The target was NADPH-dependent FMN reductase-like domain-containing protein, from Lactobacillaceae.

Target sequence: MLGDEFMQWGFINGSPNAQGHTYQLAQYLLDGQSKVDWNLVNYQIAQLGQQRHAKTDEFMDVVSEVSHADALLIGTPIYWSDMTGLLKTFLDRCTMVARQFDFTDIPVYLLVNGTQTPDQTAQGIAPAVSQLCEFLKMDYQDTIYVDTSKVVQPSDYTSALHKQQEQLHTFVNVR

Starting nanobody, numbered sequentially along the chain: DVQLVESGGGLVQPGGSLRLSCAASESISSRSMMAWYRQGPGEQRELVAVILRSGSLKYADSVKGRFTISRDNAKNMVYLLMSNLRPEDTAVYYCNRIGHTPWGQGTQVTVSS

This is the structural model for those sequences.
Amino acid sequence: MLGDEFMQWGFINGSPNAQGHTYQLAQYLLDGQSKVDWNLVNYQIAQLGQQRHAKTDEFMDVVSEVSHADALLIGTPIYWSDMTGLLKTFLDRCTMVARQFDFTDIPVYLLVNGTQTPDQTAQGIAPAVSQLCEFLKMDYQDTIYVDTSKVVQPSDYTSALHKQQEQLHTFVNVR
Amino acid sequence: DVQLVESGGGLVQPGGSLRLSCAASESISSRSMMAWYRQGPGEQRELVAVILRSGSLKYADSVKGRFTISRDNAKNMVYLLMSNLRPEDTAVYYCNRIGHTPWGQGTQVTVSS
């Protein structure tokens, strides 16, 4: 293929720590891929229904860029068995954009990280994201769960996550 | 779901040309990534050409400059124009949306003297 990067990935980071575990895991998973990061904590995005009270609201700027991605990784740490409020606010705001932007067939991967068996303690996150994907006609692919009590630092990533990294890197290839 | 039917294959001499067609059973968004793949005897299926969501066209190095992917959204068609064909281009050719698993029957291209 031409050039280094084949597709333009987007990473939507729901972590309130823009450089925390969620970010570091995503950087590993998409290492070597062309990508744009949206660290939601760095944007002023009002909750659905509160937009008229905000002097600045950057939701439309972010979501417009998101609609141009070839594939998405959505990342969140686990807060109270669920996604962060930052991510939930963003997803809630997507309710009204289906008519303005065409998200059709964007493949979506979900990254969920936490310290206590996230695939068992935070099972509600994936259905919520999957339902939004269905509403926007996006193509939900899979959830990557990472137990950060076992995958503690970047030196752990290759042994723990190389298959998931390969999955994202070879998504467009035929099996 | 959406069904894709490939056609236009055949037997052709080296240096020849063919145009493959892919008919979709229903309208596909112009934003959907459409691709052609091929599979030679005993080989894995490989990506040949793709139309990205931006509209950008990408090609495998082995076909760059010889093959052209295009689409006609009004007719629900995707095409692969193949020029200067070589024996190593012999394969069954498939079209699909990126990331979707149901494959059509494909269309056989054989490049032989």

Every structure and binding outcome here was predicted by computer, and none was measured in an assay.

## Candidate 1: S32T and M33L

The predicted effect of S32T and M33L on binding, judged against the starting design as our baseline, was a large reduction. In the binder's CDR1, Ser32 had hydrogen-bonded to the target's Asp105, while Met33 lay against its Met7, Asp70 and Pro107. The candidate could not be placed reliably. Both new side chains were branched and may have fitted poorly, but we could not blame either alone.

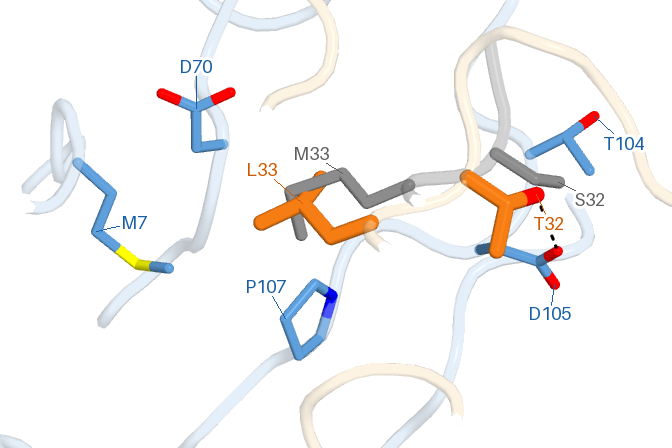
M33L and S32T near target Met7, Asp70, Asp105 and Pro107, with old side chains gray, new ones orange and target residues blue. Only one of the repeated predictions is pictured each time, with dashes for its possible hydrogen bonds; some don't hold up in repeat predictions, and the text doesn't count them.

## Candidate 2: R31K and H100R

Binding was evaluated for R31K and H100R, which together helped in the prediction. The binder's Lys31 touched the target's Asp102, just as arginine had. In CDR3, His100 had only grazed the target's Asp105 and Asp139, whereas Arg100 formed salt bridges with both. A longer, reliably positive side chain suited that acidic patch and was the likelier source of the gain, though neither change was tried alone. Both entered the baseline.

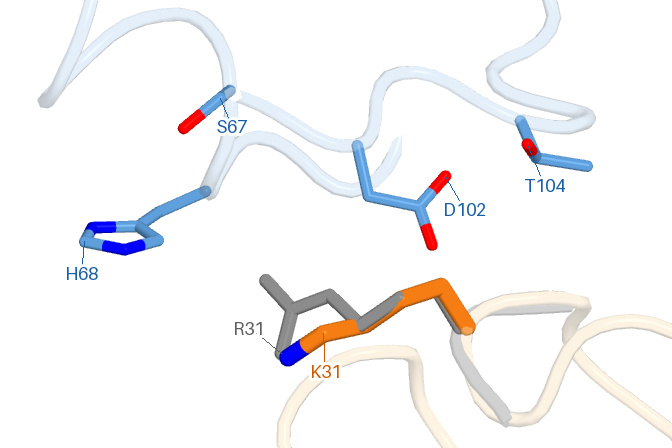
R31K beside target Asp102 and Thr104.

## Candidate 3: R53F

Here we modeled R53F, and it appeared to impair binding severely. The binder's Arg53, in CDR2, had hydrogen-bonded to the target backbone at Ser67, Ala69, Asp102 and Thr104, and rested against Asp70 and Ile106. A phenyl ring cannot donate those bonds, which may be why no dependable complex emerged.

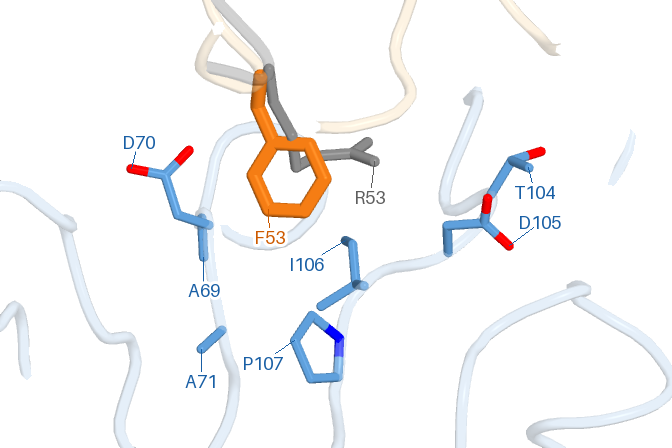
R53F laid onto the earlier design's pose, near target Ala69, Asp70, Thr104 and Ile106.

## Candidate 4: Y59F

With Y59F introduced, what we got was a decline in predicted binding. Neither residue at this CDR2 position kept a steady contact with the target. Yet the binder shifted, and its Leu47 and Val50 lost the target's Phe6. The contacts did not explain why removing a hydroxyl should do that.

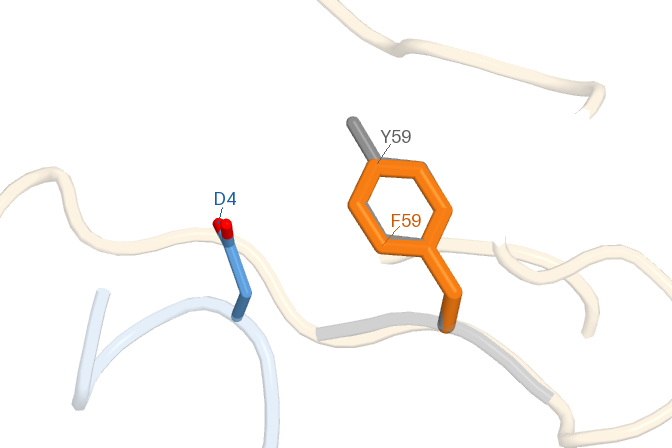
Y59F near target Asp4, with the old binder laid onto the new pose.

## Candidate 5: I98V

In this model, I98V appeared to leave the binder worse at binding. Its Ile98, in CDR3, had leaned on the target's Val172. The smaller valine touched both Phe171 and Val172, and the binder's Leu47 picked up target Asn173. Touching more residues did not mean a better result, and the contacts left the loss unexplained.

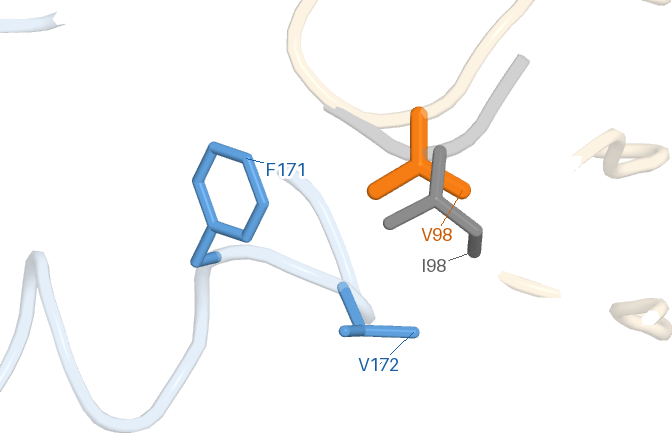
I98V beside target Phe171 and Val172.

## Candidate 6: S29N and R53D

Next came S29N with R53D, and the predicted outcome was a large loss of affinity. The binder's Ser29, in CDR1, had hydrogen-bonded to the target's Asp102 and touched Thr104. Aspartate at binder position 53 put a negative charge where arginine had met backbone carbonyls and the target's Asp70. Repulsion was a plausible reason that no reliable pose was found, though S29N could have contributed.

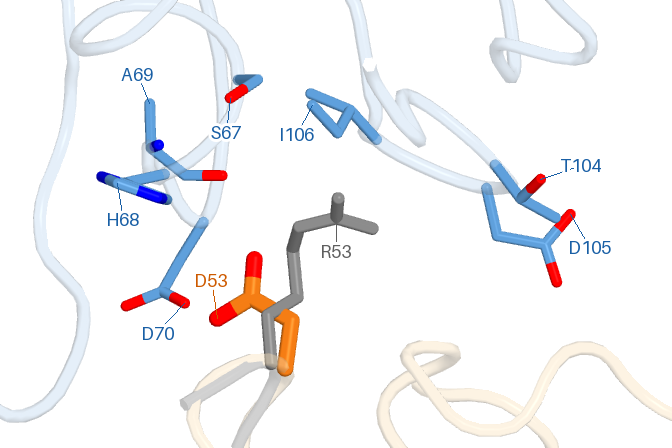
R53D laid onto the earlier design's pose, near target Ser67, Ala69, Asp70 and Thr104.

## Candidate 7: S32A and I98P

Against the baseline, the computed effect of S32A and I98P was a reduction in binding. The binder's Ala32 still touched the target's Asp105 but could not hydrogen-bond to it, and Pro98 met target Phe171 instead of Val172. The binder moved, gaining contacts that included a salt bridge from its Lys31 to target Asp102, but losing hydrophobic contacts with target Phe6 and Met7. The missing hydroxyl or a stiffer CDR3 could have been responsible.

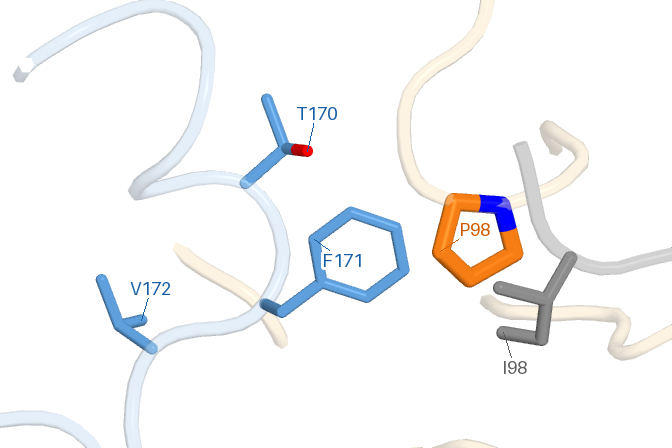
I98P near target Thr170, Phe171 and Val172.

## Candidate 8: Y59T

We evaluated Y59T, which neither helped nor hurt predicted binding appreciably. Like tyrosine, threonine at binder position 59 made no lasting contact with the target. The ring therefore seemed dispensable, and we kept the baseline.

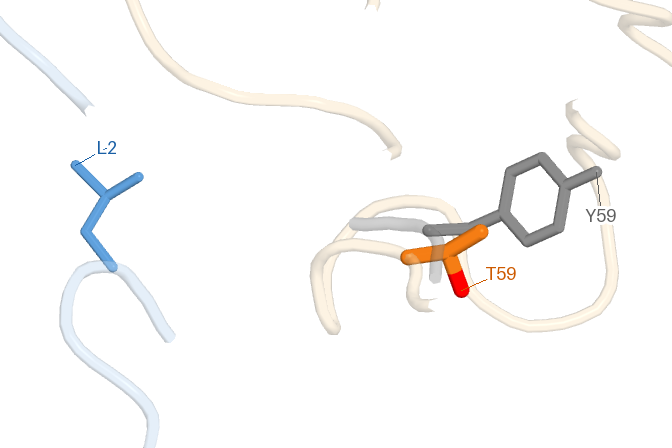
Y59T near target Leu2.

## Candidate 9: R97M and G99L

What we modeled in this case was R97M with G99L, and the pair appeared to impair binding greatly. The binder's Gly99, in CDR3, had only brushed the target, while Leu99 reached target Trp9, Pro107 and Leu168. But Met97 gave up arginine's salt bridge to the target's Asp105, and in the shifted pose the binder's Arg100 lost its own bridge there. Losing that charge pairing may have outweighed the new hydrophobic contacts.

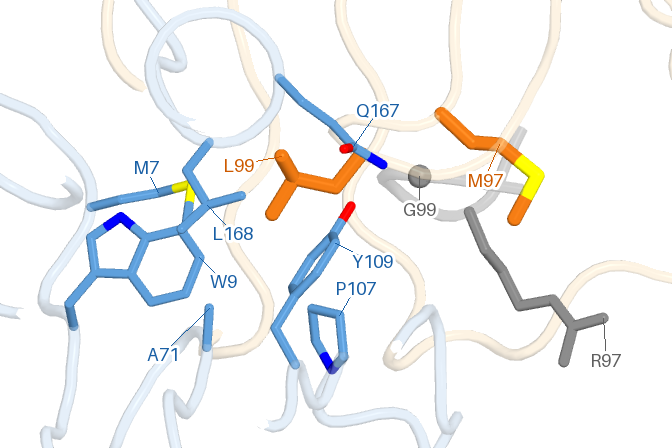
G99L and R97M near target Trp9, Pro107, Tyr109 and Leu168.

## Candidate 10: S32E and R100Y

Introducing S32E and R100Y gave us a steep decline in predicted binding. The binder's Glu32 replaced a hydrogen bond to target Asp105 with a negative charge close to Asp105 and Asp139. Its Tyr100 kept neither of arginine's salt bridges. The pose shifted, and contacts with target Phe6 and Met7 were lost. Both changes seemed to work against the charge of this acidic patch.

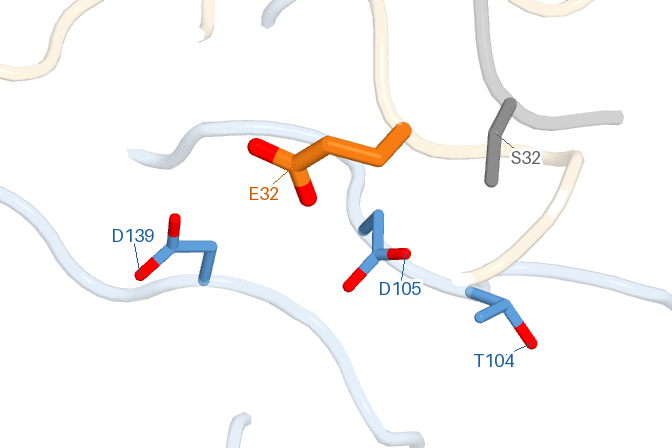
S32E near target Thr104, Asp105 and Asp139.

## Candidate 11: K31I and I98F

In the model, K31I and I98F left the binder far worse at binding. Its Lys31 had touched the target's Asp102, and its Ile98 the target's Val172. With no trustworthy pose, we could only suspect that isoleucine suited an acidic neighbor poorly, or that the ring at position 98 did not fit.

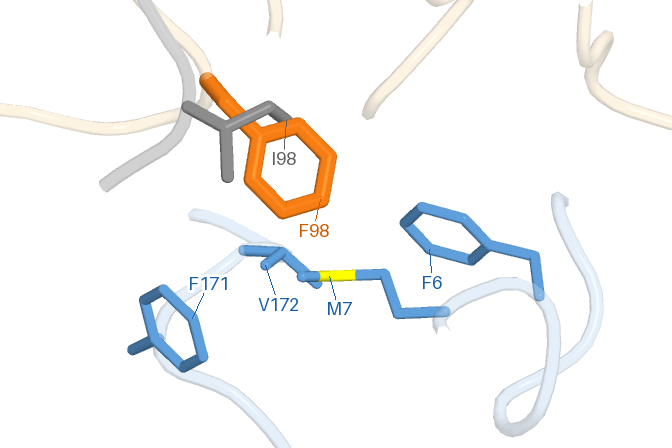
I98F laid onto the earlier design's pose, near target Phe6, Met7, Phe171 and Val172.

## Candidate 12: S29M

For S29M, the predicted outcome was a loss of affinity. The binder's Met29 kept serine's contact with the target's Thr104 but lost the hydrogen bond to Asp102. Since this change came alone, it suggested that the small hydroxyl was worth more here than hydrophobic bulk.

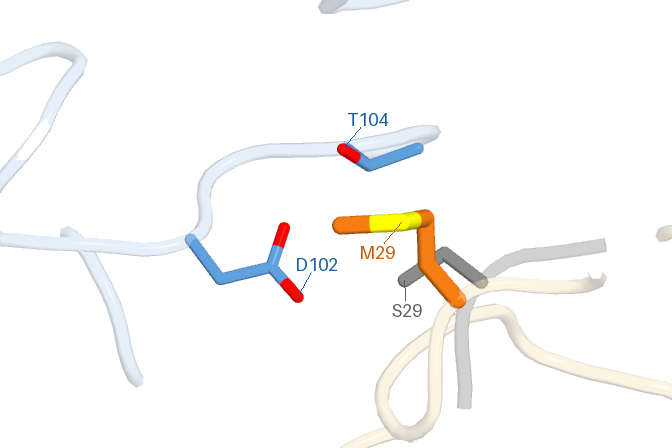
S29M beside target Asp102 and Thr104.

## Candidate 13: S29L and I98W

The effect of S29L and I98W, judged against the baseline, was a large reduction in predicted binding. Leucine at binder position 29 could not keep the hydrogen bond to target Asp102, and tryptophan was much bulkier than the isoleucine that had met target Val172. The complex was too uncertain to show which mattered more.

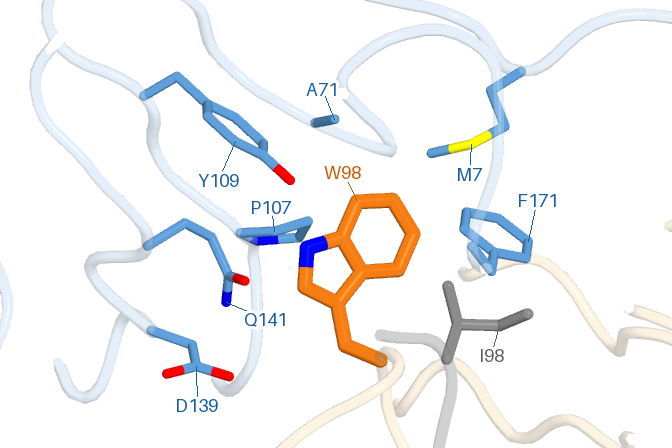
I98W near target Met7, Pro107, Tyr109 and Phe171.

## Candidate 14: S32G and R53L

Binding was computed for S32G and R53L, which hurt it badly. The changes removed the binder side chains that had hydrogen-bonded to the target's Asp105 and to its backbone, and no convincing pose remained. Aromatic, acidic and aliphatic replacements for Arg53 had now all fared this way, although only phenylalanine was tried alone.

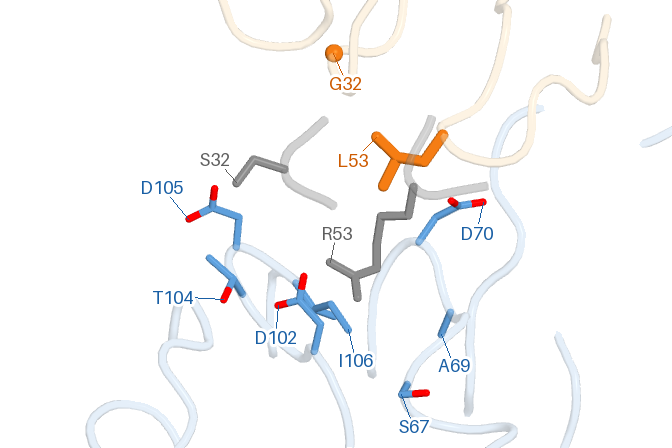
R53L and S32G near target Ser67, Asp70, Asp102 and Asp105.

## Candidate 15: G99F

This time we modeled G99F, and it appeared to enhance binding. The binder's Gly99 had merely skimmed the target's Asp139, Gln141 and Phe171. Phenylalanine settled among target Met7, Trp9, Pro107, Tyr109, Gln141, Leu168, Phe171 and Val172, while its backbone hydrogen-bonded to Asn173 and to the backbone of Phe171. The binder's framework Tyr37 also gained a hydrogen bond to that Phe171 backbone. The ring seemed to fill a largely hydrophobic pocket that glycine had left empty, and G99F joined the baseline.

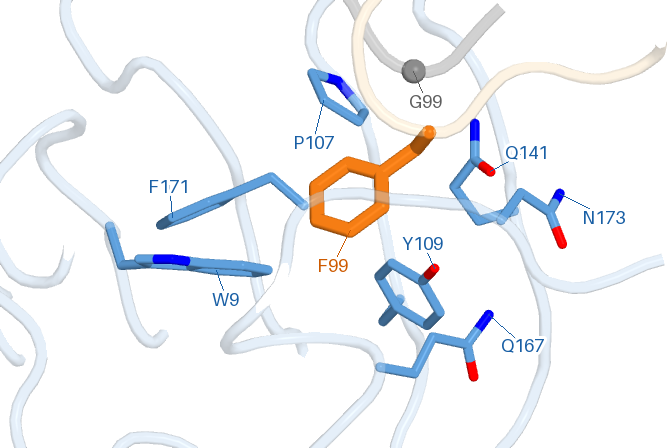
G99F among target Trp9, Pro107, Tyr109, Phe171 and Asn173.

## Candidate 16: F99Y

Once we introduced F99Y, we got a sharp decline in predicted binding. The binder's Tyr99 still touched target Pro107, Tyr109, Gln141 and Phe171, and made hydrogen bonds to Gln141 and the Leu168 backbone. However, it lost phenylalanine's contacts with target Met7, Trp9 and Val172, along with the earlier backbone bonds. The added hydroxyl apparently kept the ring from seating as before.

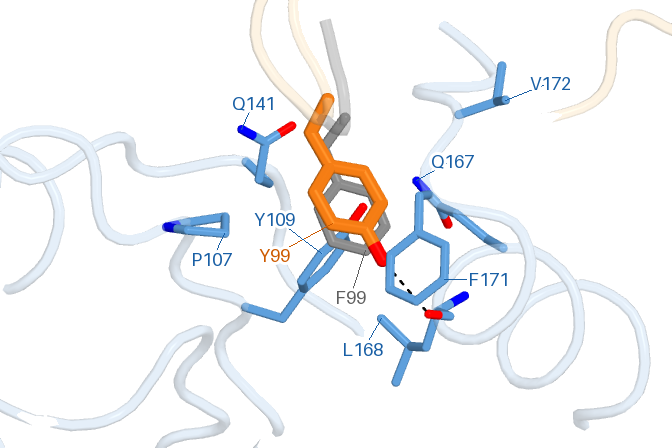
F99Y near target Pro107, Tyr109, Gln141, Leu168 and Phe171.

## Candidate 17: S32G and F99N

In this model, S32G and F99N appeared to make the binder much worse at binding. Its Gly32 had no hydroxyl for the target's Asp105, and its small, polar Asn99 was probably a poor match for the pocket phenylalanine had filled. No reliable placement was available to separate the effects.

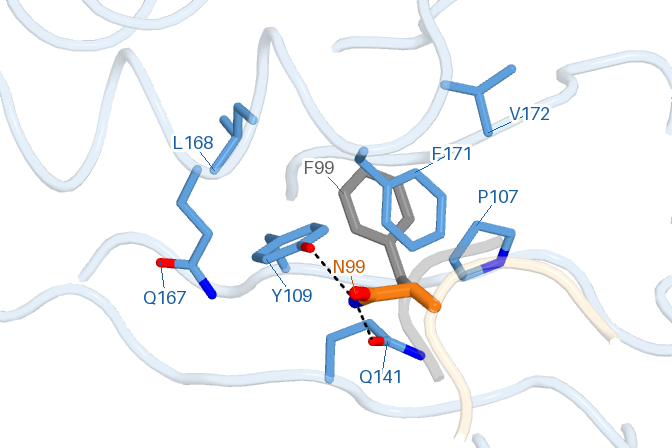
F99N near target Pro107, Tyr109, Leu168 and Phe171.

## Candidate 18: S32N

We turned to S32N, for which the prediction was a loss of affinity. The binder's Ser32 had hydrogen-bonded to the target's Asp105, but asparagine hardly reached it, and the neighboring Met33 lost target Asp70. Gains elsewhere, including a salt bridge from binder Lys31 to target Asp102, did not compensate. Being polar was apparently not enough without serine's size and geometry.

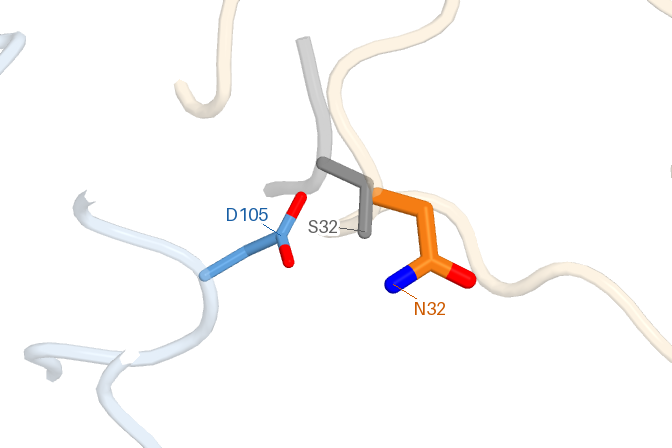
S32N beside target Asp105.

## What the predictions favored

The best design was candidate 15, carrying R31K, H100R and G99F. It was predicted to bind far better than the start, although its modeled interface was only moderately confident.

Final sequence: DVQLVESGGGLVQPGGSLRLSCAASESISSKSMMAWYRQGPGEQRELVAVILRSGSLKYADSVKGRFTISRDNAKNMVYLLMSNLRPEDTAVYYCNRIFRTPWGQGTQVTVSS

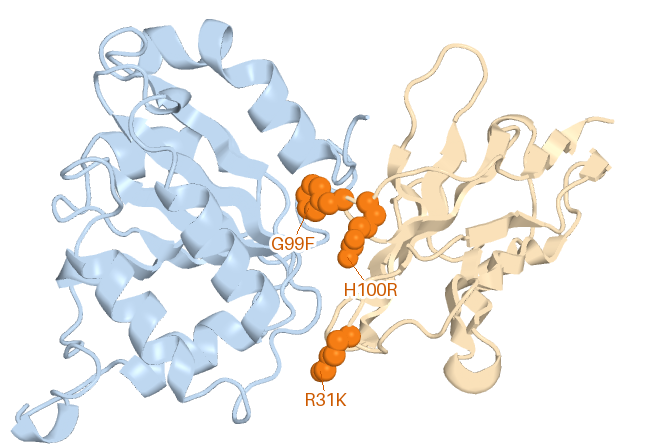
The whole final complex, with the target pale blue, the binder pale orange and the side chains that differ from the start as orange spheres.

The predictions favored phenylalanine at binder position 99, filling the target pocket around Trp9, Pro107, Tyr109 and Phe171. They also favored positive charge facing the target's Asp105 and Asp139, with binder Arg100 still bridging to Asp139 in the final model. Binder Arg53 was best kept for its hydrogen bonds to the target backbone, as were the small hydroxyls of Ser32, facing target Asp105, and Ser29, which had bonded to target Asp102 in earlier models.

Around these, the favored design kept the binder's Met33 against target Met7 and Pro107, its Leu47 and Val50 against target Phe6, and its Ile98 against target Phe171. No candidate that replaced Ile98 improved. The predictions argued against negative charge near the target's aspartates, against trading away the binder's hydrogen-bonding serines or interface arginines, and against a polar side chain at position 99, even one differing from phenylalanine by only a hydroxyl.